A surface crowded with charges is a hard place to bind, because each charged group that gets covered gives up water and needs something in return. This site on the target, UniProt protein B1L550, poses that problem: aspartates, glutamates, lysines and an arginine lie among a few hydrophobic side chains.

Target sequence: MRLPEELLERARDIHSEAPSHRIKLDRVGSFGLKVPVEFKGFLLLAEADVWVSLPEGRRGVDLSRQVEAIYELSNPPKDPFSLCREAAISLLEKLNYADSSGVSIRFDAPLQDGESLKYYGVEISSIASDEIINKIRVEILGMTACPCTAELIRAYKSSEIAATHTQRSLGILEVSTKAEHPDPDKLASIIERAMSSPLRTYTKRPDEGGLVIRSLSNARLAEDVVREMIHLFLEEFGHLPEDTHILAAVRSMESVHMHDIYAERSFSLDEIRKEISSH

The starting design is a helical minibinder of 82 residues: DPVEEARKYFLEAIKLILEALKLLRKGDVEEAAELYEEALELLEEALEIAIEAGNERLIKIIKRLIELVEKLIEKLEKKLKG

In silico complex, binder last:
């Protein structure tokens, strides 16, 4: 059933009124929207959040315009990075009382893994005001091997036994920049190369044995995984603006502990370059 | 570096688009239209450079933003006529 449009002339416009308490709001949004995206030839179902600032003199946000801003741009499906940026701009155009807007898009990205696929987590955002700040967070699982236990077992069993505990570890790279979003595949690659070994969707026994041997040969502390991620990031993305902010982290699901181990470093490109050059 | 030059034009175009939106809030429609046109010129320069450099991700991003700005101009022109 559709109501007559003539009613719009008779009804109060509640949203445009001043509120009883004149308090600005930082984020008023529609969260958990389902949107289609196209990524590397795949049609993926993504989850999106959209929001705007609300000035102290405006009672409410036109929520239908807010949702329209992203849905108009999502059909036909397009790449999530363009959708994110363009929706942030469209929000400011459609909701002209807002000083800022934001869009976030979350999806599982496919990555070729031999004859099959594996997936890693991607969340992107664009926040528009006087400029657009683009953020990307990539999360991918890898294998880590403990070097301390490996050395102890080596000393105990000489060269006859190479062993240590191995576990899945979640690597995280998060980048906030004025430039375009970094390529998530490159971020995922940095994380995997920093780990002791990548994880596979499946392996046959000879390949599984090789994976374990690789991880033992490349045993790393969680702290050194983070340091290696930073090193590799700077090689690939050192060209980004100096005020680009990065978080590099590892959460290791230690196979011999009841709990996880966590290591993290955040920095700007300007900050880390000064730190490295002082040594 | 050509890729860095293309990014510079791209970022400047974004700033012009956002400034045009602020002008529209104030009712400065003709000035906003001028900023949209200037943003388009910068994006077309950025696109030419990105194509020459072969940077496929940047090419896609620029082309899509050009399409958005063209729609914004068209929408604004309808308001001026109506």

All structures and outcomes here are computed rather than measured, with each effect resting on how a structure prediction model scores the interface.

## Round 1

What does Glu4Arg/Arg7Trp do to the binder's first helix, where Glu4 grazes target His239 and Arg7 forms a salt bridge with target Glu180?

The result is inferior by the score, so the starting design remains the current lead. Arg4 rests against target His239 and Trp7 against target Glu180, but the salt bridge is gone, as is another between binder Arg25 and target Asp99. These losses may outweigh the added packing.

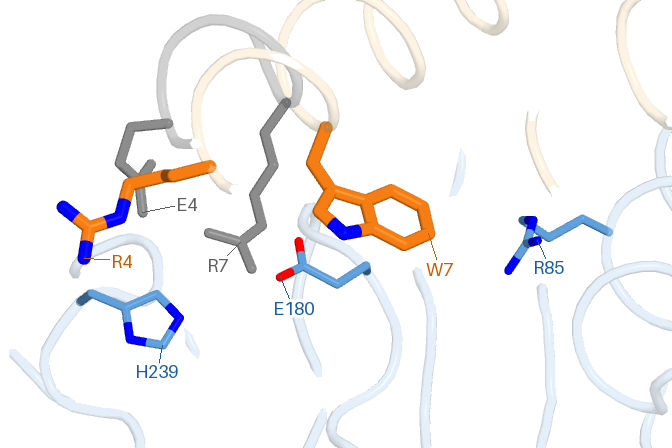
Arg7Trp and Glu4Arg near target Arg85, Glu180 and His239, with old side chains gray, new ones orange and target residues blue. Dashes in these pictures mark polar contacts in a single prediction; the discussion ignores those that don't recur across predictions.

## Round 2

How does Arg7Trp/Ile61Arg fare, given that Arg7 pairs with target Glu180 and Ile61, on the third helix, touches target Arg85 and Glu180?

By the score it is far inferior, and it is dropped. The new contacts are unknown, leaving the cause open.

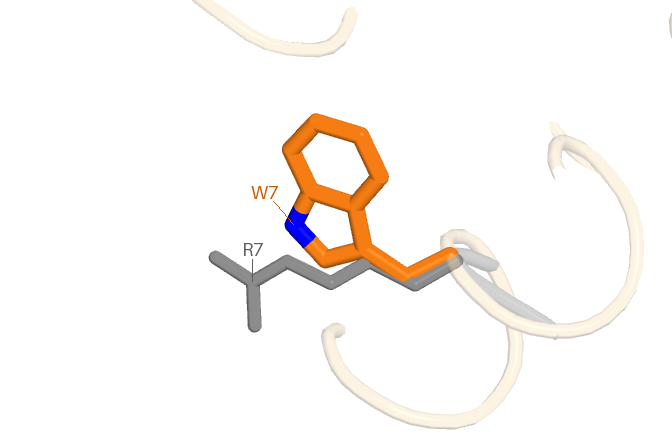
Arg7Trp, with the old binder laid onto the new pose and no target residue near enough to draw.

## Round 3

Binder Leu11 skims target Lys178 and Ala179, Lys15 skims target Asp130 and Glu131, and Arg64 forms a salt bridge with target Asp79. What follows from Leu11Arg/Lys15Arg/Arg64Leu?

This design is far inferior by the score and is set aside. The model cannot place it reliably, so no single change can be blamed.

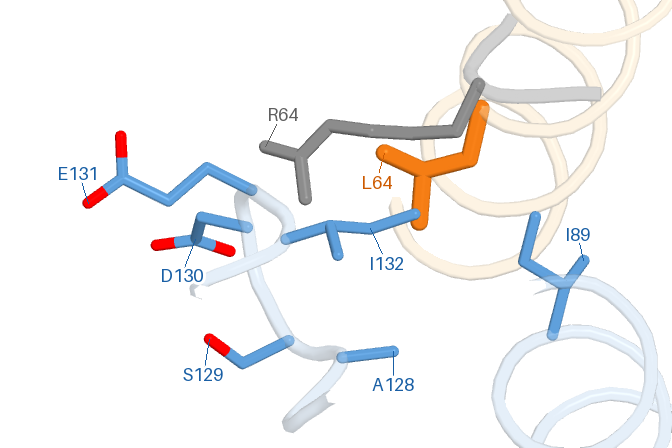
Arg64Leu, with the old binder overlaid on the new pose, near target Ile89 and Ala128 through Ile132.

## Round 4

What about Arg57Glu/Arg64Leu/Leu68Tyr, all on the third helix? Arg57 hydrogen-bonds to the backbone of target His181, Arg64 pairs with target Asp79, and Leu68 lies against target Glu86 and Ile89.

The score rates it far inferior, and the starting design stays. Its placement is too uncertain to reveal why.

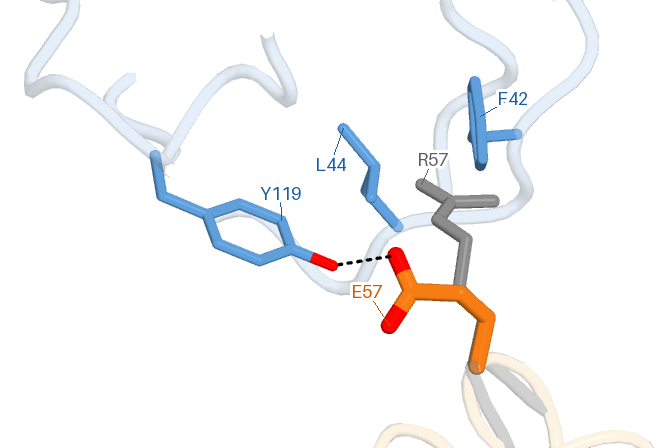
Arg57Glu, with the old binder overlaid on the new pose, near target Phe42, Leu44 and Tyr119.

## Round 5

Where does Leu11Arg/Arg57Glu/Arg64Leu land? Leu11 hardly reaches target Ala179, while Arg57 engages target His181 and Asp183, and Arg64 meets target Asp79 and Ser82.

It is superior by the score and becomes the current lead. Arg11 lies along target Ala179 and forms a salt bridge with target Glu180, Leu64 meets target Lys78, and Glu57 has no lasting contact. A fuller hold on the target's Glu180 loop may help. Yet each change also appears in round 3 or 4, so the credit belongs to the combination.

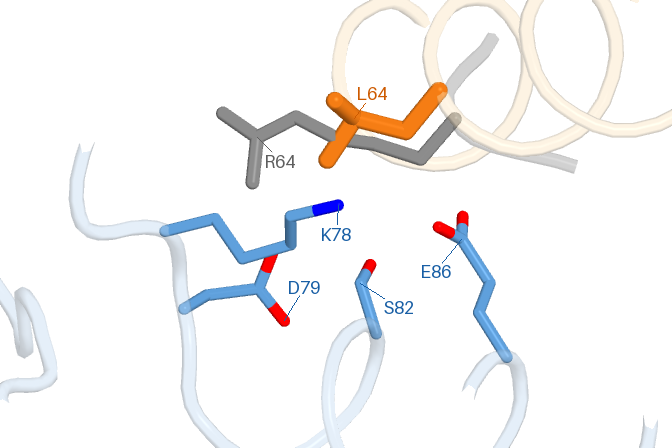
Arg64Leu beside target Lys78, Asp79, Ser82 and Glu86.

## Round 6

Binder Arg11 now pairs with target Glu180, while Leu72 and Lys75 touch target Glu93, the lysine through a salt bridge. What does Arg11Leu/Leu72Tyr/Lys75Arg bring?

It gives a design far inferior by the score, which is discarded. No dependable pose emerges. Losing Arg11's contacts is one possible cause among the three changes.

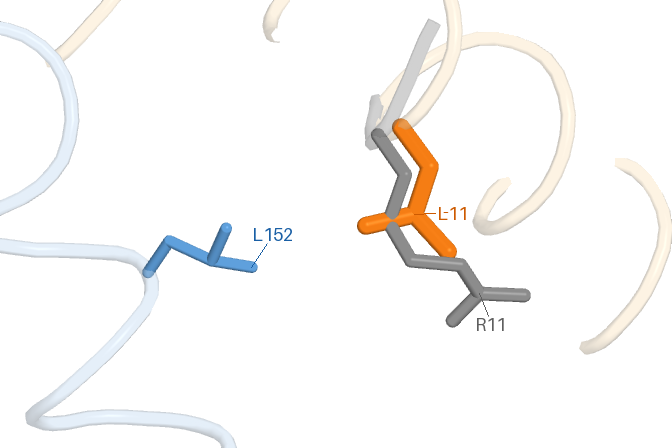
Arg11Leu, with the old binder overlaid on the new pose, near target Leu152.

## Round 7

Binder Ile14 sits against target Arg85 and Ile132. What happens when Ile14Glu puts a negative charge there?

The variant is inferior by the score, and Ile14 stays. Glu14 does form a salt bridge with target Arg85, but it also touches hydrophobic target Ile132, and binder Arg7 loses its bridge to target Glu180. The new pair probably fails to repay the cost of stripping water from a carboxylate.

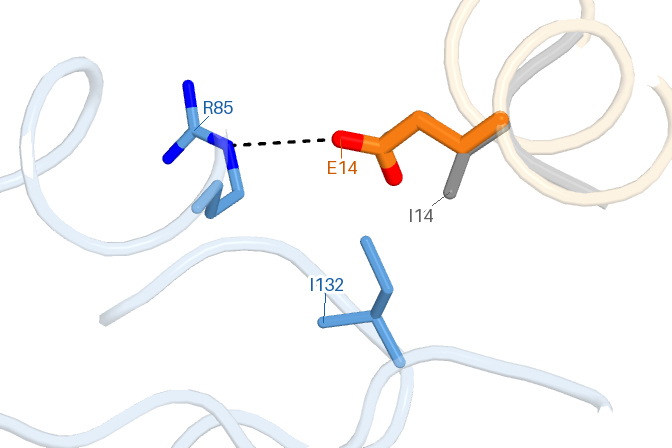
Ile14Glu beside target Arg85 and Ile132.

## Round 8

How does Arg11Leu/Glu57Arg compare, restoring two starting residues where Arg11 holds target Glu180 and Glu57 has no steady partner?

It is far inferior by the score and is not kept. The binder has no trustworthy placement. Since only Arg64Leu remains from round 5, that change alone seems unable to account for the earlier gain.

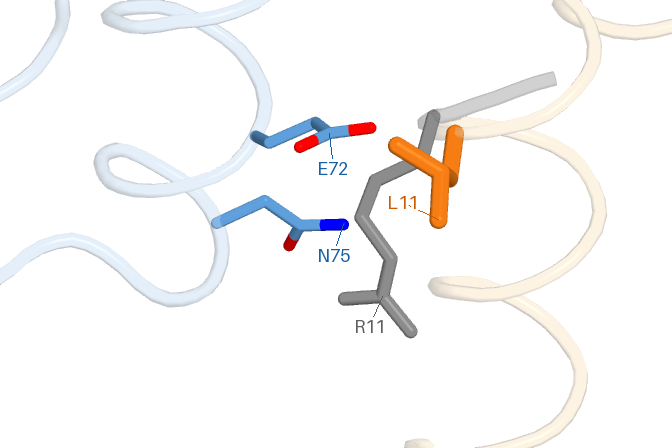
Arg11Leu, with the old binder overlaid on the new pose, near target Glu72 and Asn75.

## Round 9

What is the effect of Arg11Leu/Leu18Ile, with Arg11 on target Ala179 and Glu180, and Leu18 on target Asp130 and Glu131?

Far inferior by the score, it leaves the current lead in place. The pose is again uncertain. Leu11 is the common thread with rounds 6 and 8, although Ile18 may contribute.

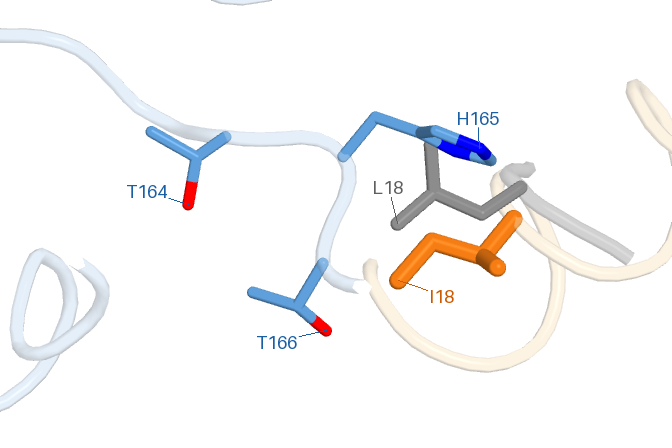
Leu18Ile, with the old binder overlaid on the new pose, near target Thr164, His165 and Thr166.

## Round 10

Binder Glu4 brushes target His239, and Phe10 leans on target Arg85 and Glu180. What comes of Glu4Arg/Phe10Tyr?

The pair is slightly superior by the score and is carried forward. Tyr10 keeps the contact with target Glu180 and hydrogen-bonds to target Arg85, while Arg4 only brushes the histidine. Tyrosine's added hydroxyl is a plausible source of the gain, though it is not tested alone.

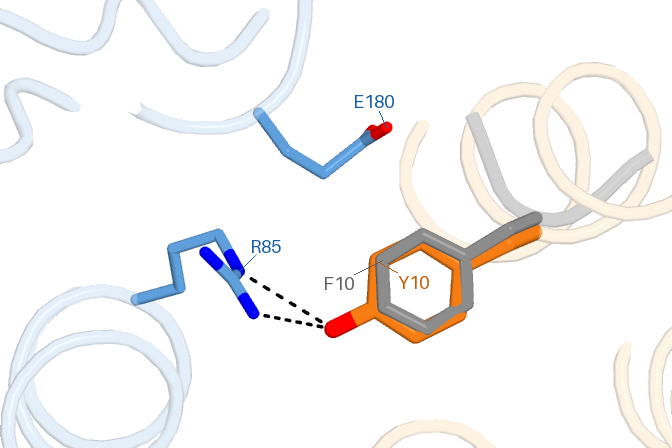
Phe10Tyr beside target Arg85 and Glu180.

## Round 11

Arg4 lies near target His239, Tyr10 bonds to target Arg85, and Arg11 pairs with target Glu180. How does the design respond to Arg4Glu/Tyr10Phe/Arg11Glu?

By the score it is inferior, so nothing is retained. Glu4 has no stable contact, Phe10 touches target Arg85 without a hydrogen bond, and Glu11 sits close to target Glu180. Repulsion between those neighbouring carboxylates probably adds to the cost of undoing round 10.

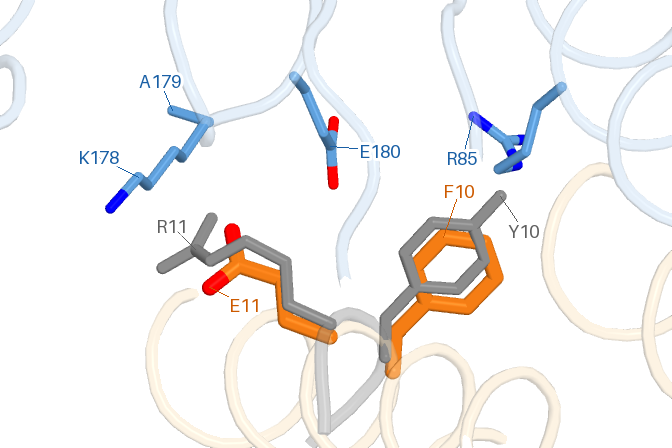
Arg11Glu and Tyr10Phe beside target Arg85, Lys178, Ala179 and Glu180.

## Round 12

What does Arg7Trp do by itself, replacing an arginine that forms a salt bridge with target Glu180?

The two designs are about level by the score, and Arg7 stays. Trp7 lies against target Arg85 and Glu180, and Arg4 gains a hydrogen bond to target His239, but Tyr10 and Arg11 lose packing against target Glu180. Gains and losses appear to cancel.

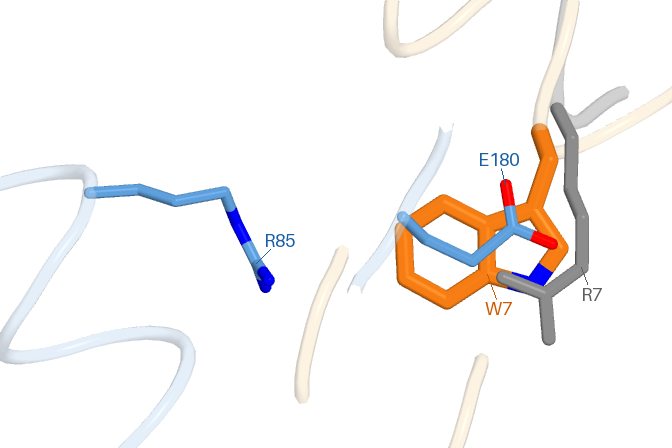
Arg7Trp beside target Arg85 and Glu180.

## Round 13

Ile51, on the binder's second helix, has no steady target contact, and Ile61 now only skims target Asp79, Ser82, Arg85 and Glu86. What does Ile51Lys/Ile61Arg yield?

The score is essentially unchanged, and so the current lead stands. Lys51 finds no partner, while Arg61 approaches the like charge of target Arg85 and Arg7 loses its salt bridge. The contacts do not explain why this is tolerated.

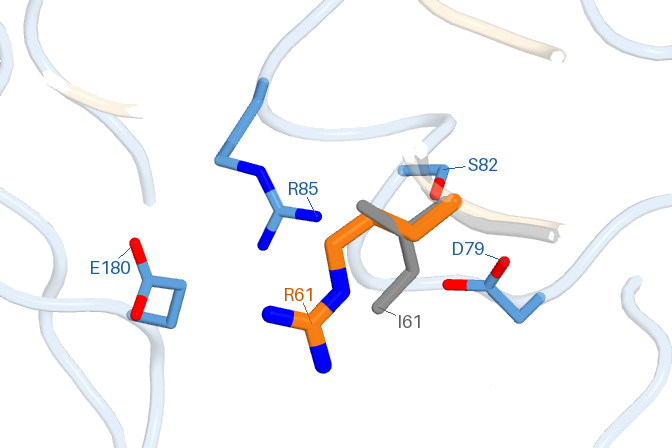
Ile61Arg beside target Asp79, Ser82, Arg85 and Glu180.

## Round 14

How does Arg4Glu/Tyr10Phe/Arg11Leu turn out, replacing residues that respectively graze target His239, bond to target Arg85 and pair with target Glu180?

It is far inferior by the score and is dropped, with no reliable pose. It differs from round 11 only at position 11, so leucine seems to suit that spot even less than glutamate. Charge alone cannot explain this.

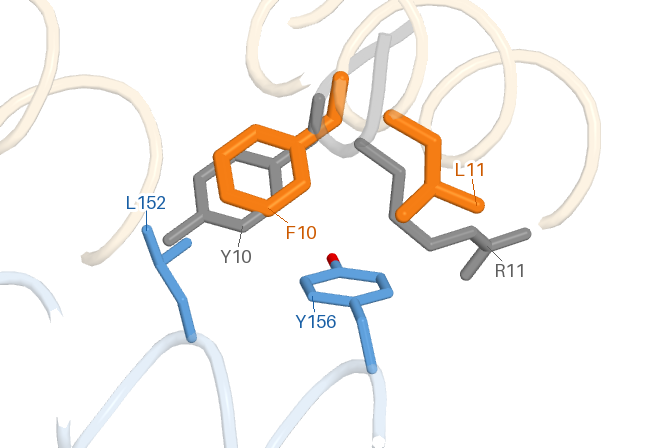
Arg11Leu and Tyr10Phe, with the old binder overlaid on the new pose, near target Leu152 and Tyr156.

## Round 15

Arg7 and Arg11 both form salt bridges with target Glu180, and Leu65 meets target Glu86 through packing and a backbone hydrogen bond. What results from Arg7Trp/Arg11Met/Leu65Met?

This design is superior by the score and becomes the current lead. Trp7 covers target Arg85 and Glu180, Met11 lies along target Ala179 and Glu180, Met65 reaches target Ile89, and Arg4 hydrogen-bonds to target His239.

Because Arg7Trp alone is neutral, the gain likely needs one or both methionines. Like arginine, methionine is long and flexible, and it may reach a loop that branched leucine scarcely touches.

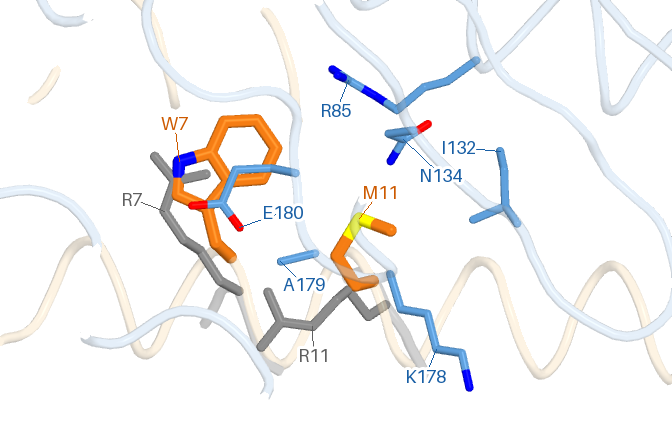
Arg11Met and Arg7Trp beside target Arg85, Ile132, Asn134, Lys178, Ala179 and Glu180.

## The resulting design

The best design comes from round 15 and is far superior to the start by the score, with a confidently predicted interface. It carries Glu4Arg/Arg7Trp/Phe10Tyr/Leu11Met/Arg57Glu/Arg64Leu/Leu65Met.

Final sequence: DPVREAWKYYMEAIKLILEALKLLRKGDVEEAAELYEEALELLEEALEIAIEAGNEELIKIIKLMIELVEKLIEKLEKKLKG

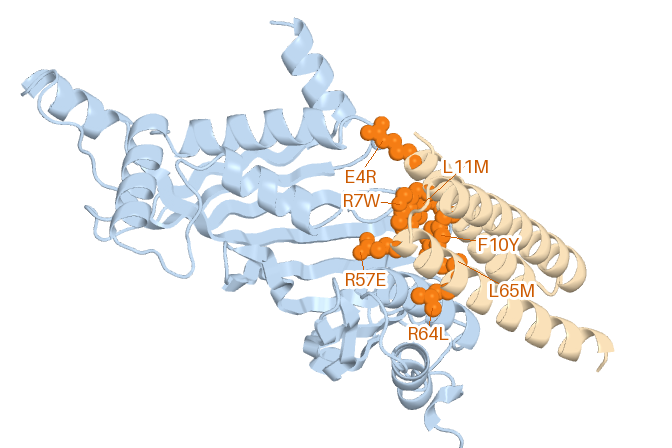
The final complex, with the target pale blue, the binder pale orange and side chains that differ from the start as orange spheres.

On the binder's first helix, the predictions favor a long, flexible residue at position 11, methionine or arginine, against target Ala179 and Glu180. They prefer hydrophobic Ile14 to glutamate beside target Ile132, and slightly favor the pairing of Tyr10, bonded to target Arg85, with Arg4 near target His239. Position 7 accepts arginine or tryptophan in that setting. Leu18, Leu21, Lys22 and Arg25 extend this face, with Lys22 pairing with target Asp130.

On the third helix, the favored design presents hydrophobic Leu64, Met65, Leu68 and Leu72 along target Lys78, Glu86, Ile89 and Glu93, and Lys75 forms a salt bridge with that last glutamate. Their separate contributions are untested.

The predictions argue against leucine or glutamate at position 11, and against giving up the hydrophobic side chain at position 14 for a salt bridge. Charged as this site is, they can favor side chains that lie along its charged residues without carrying an opposite charge.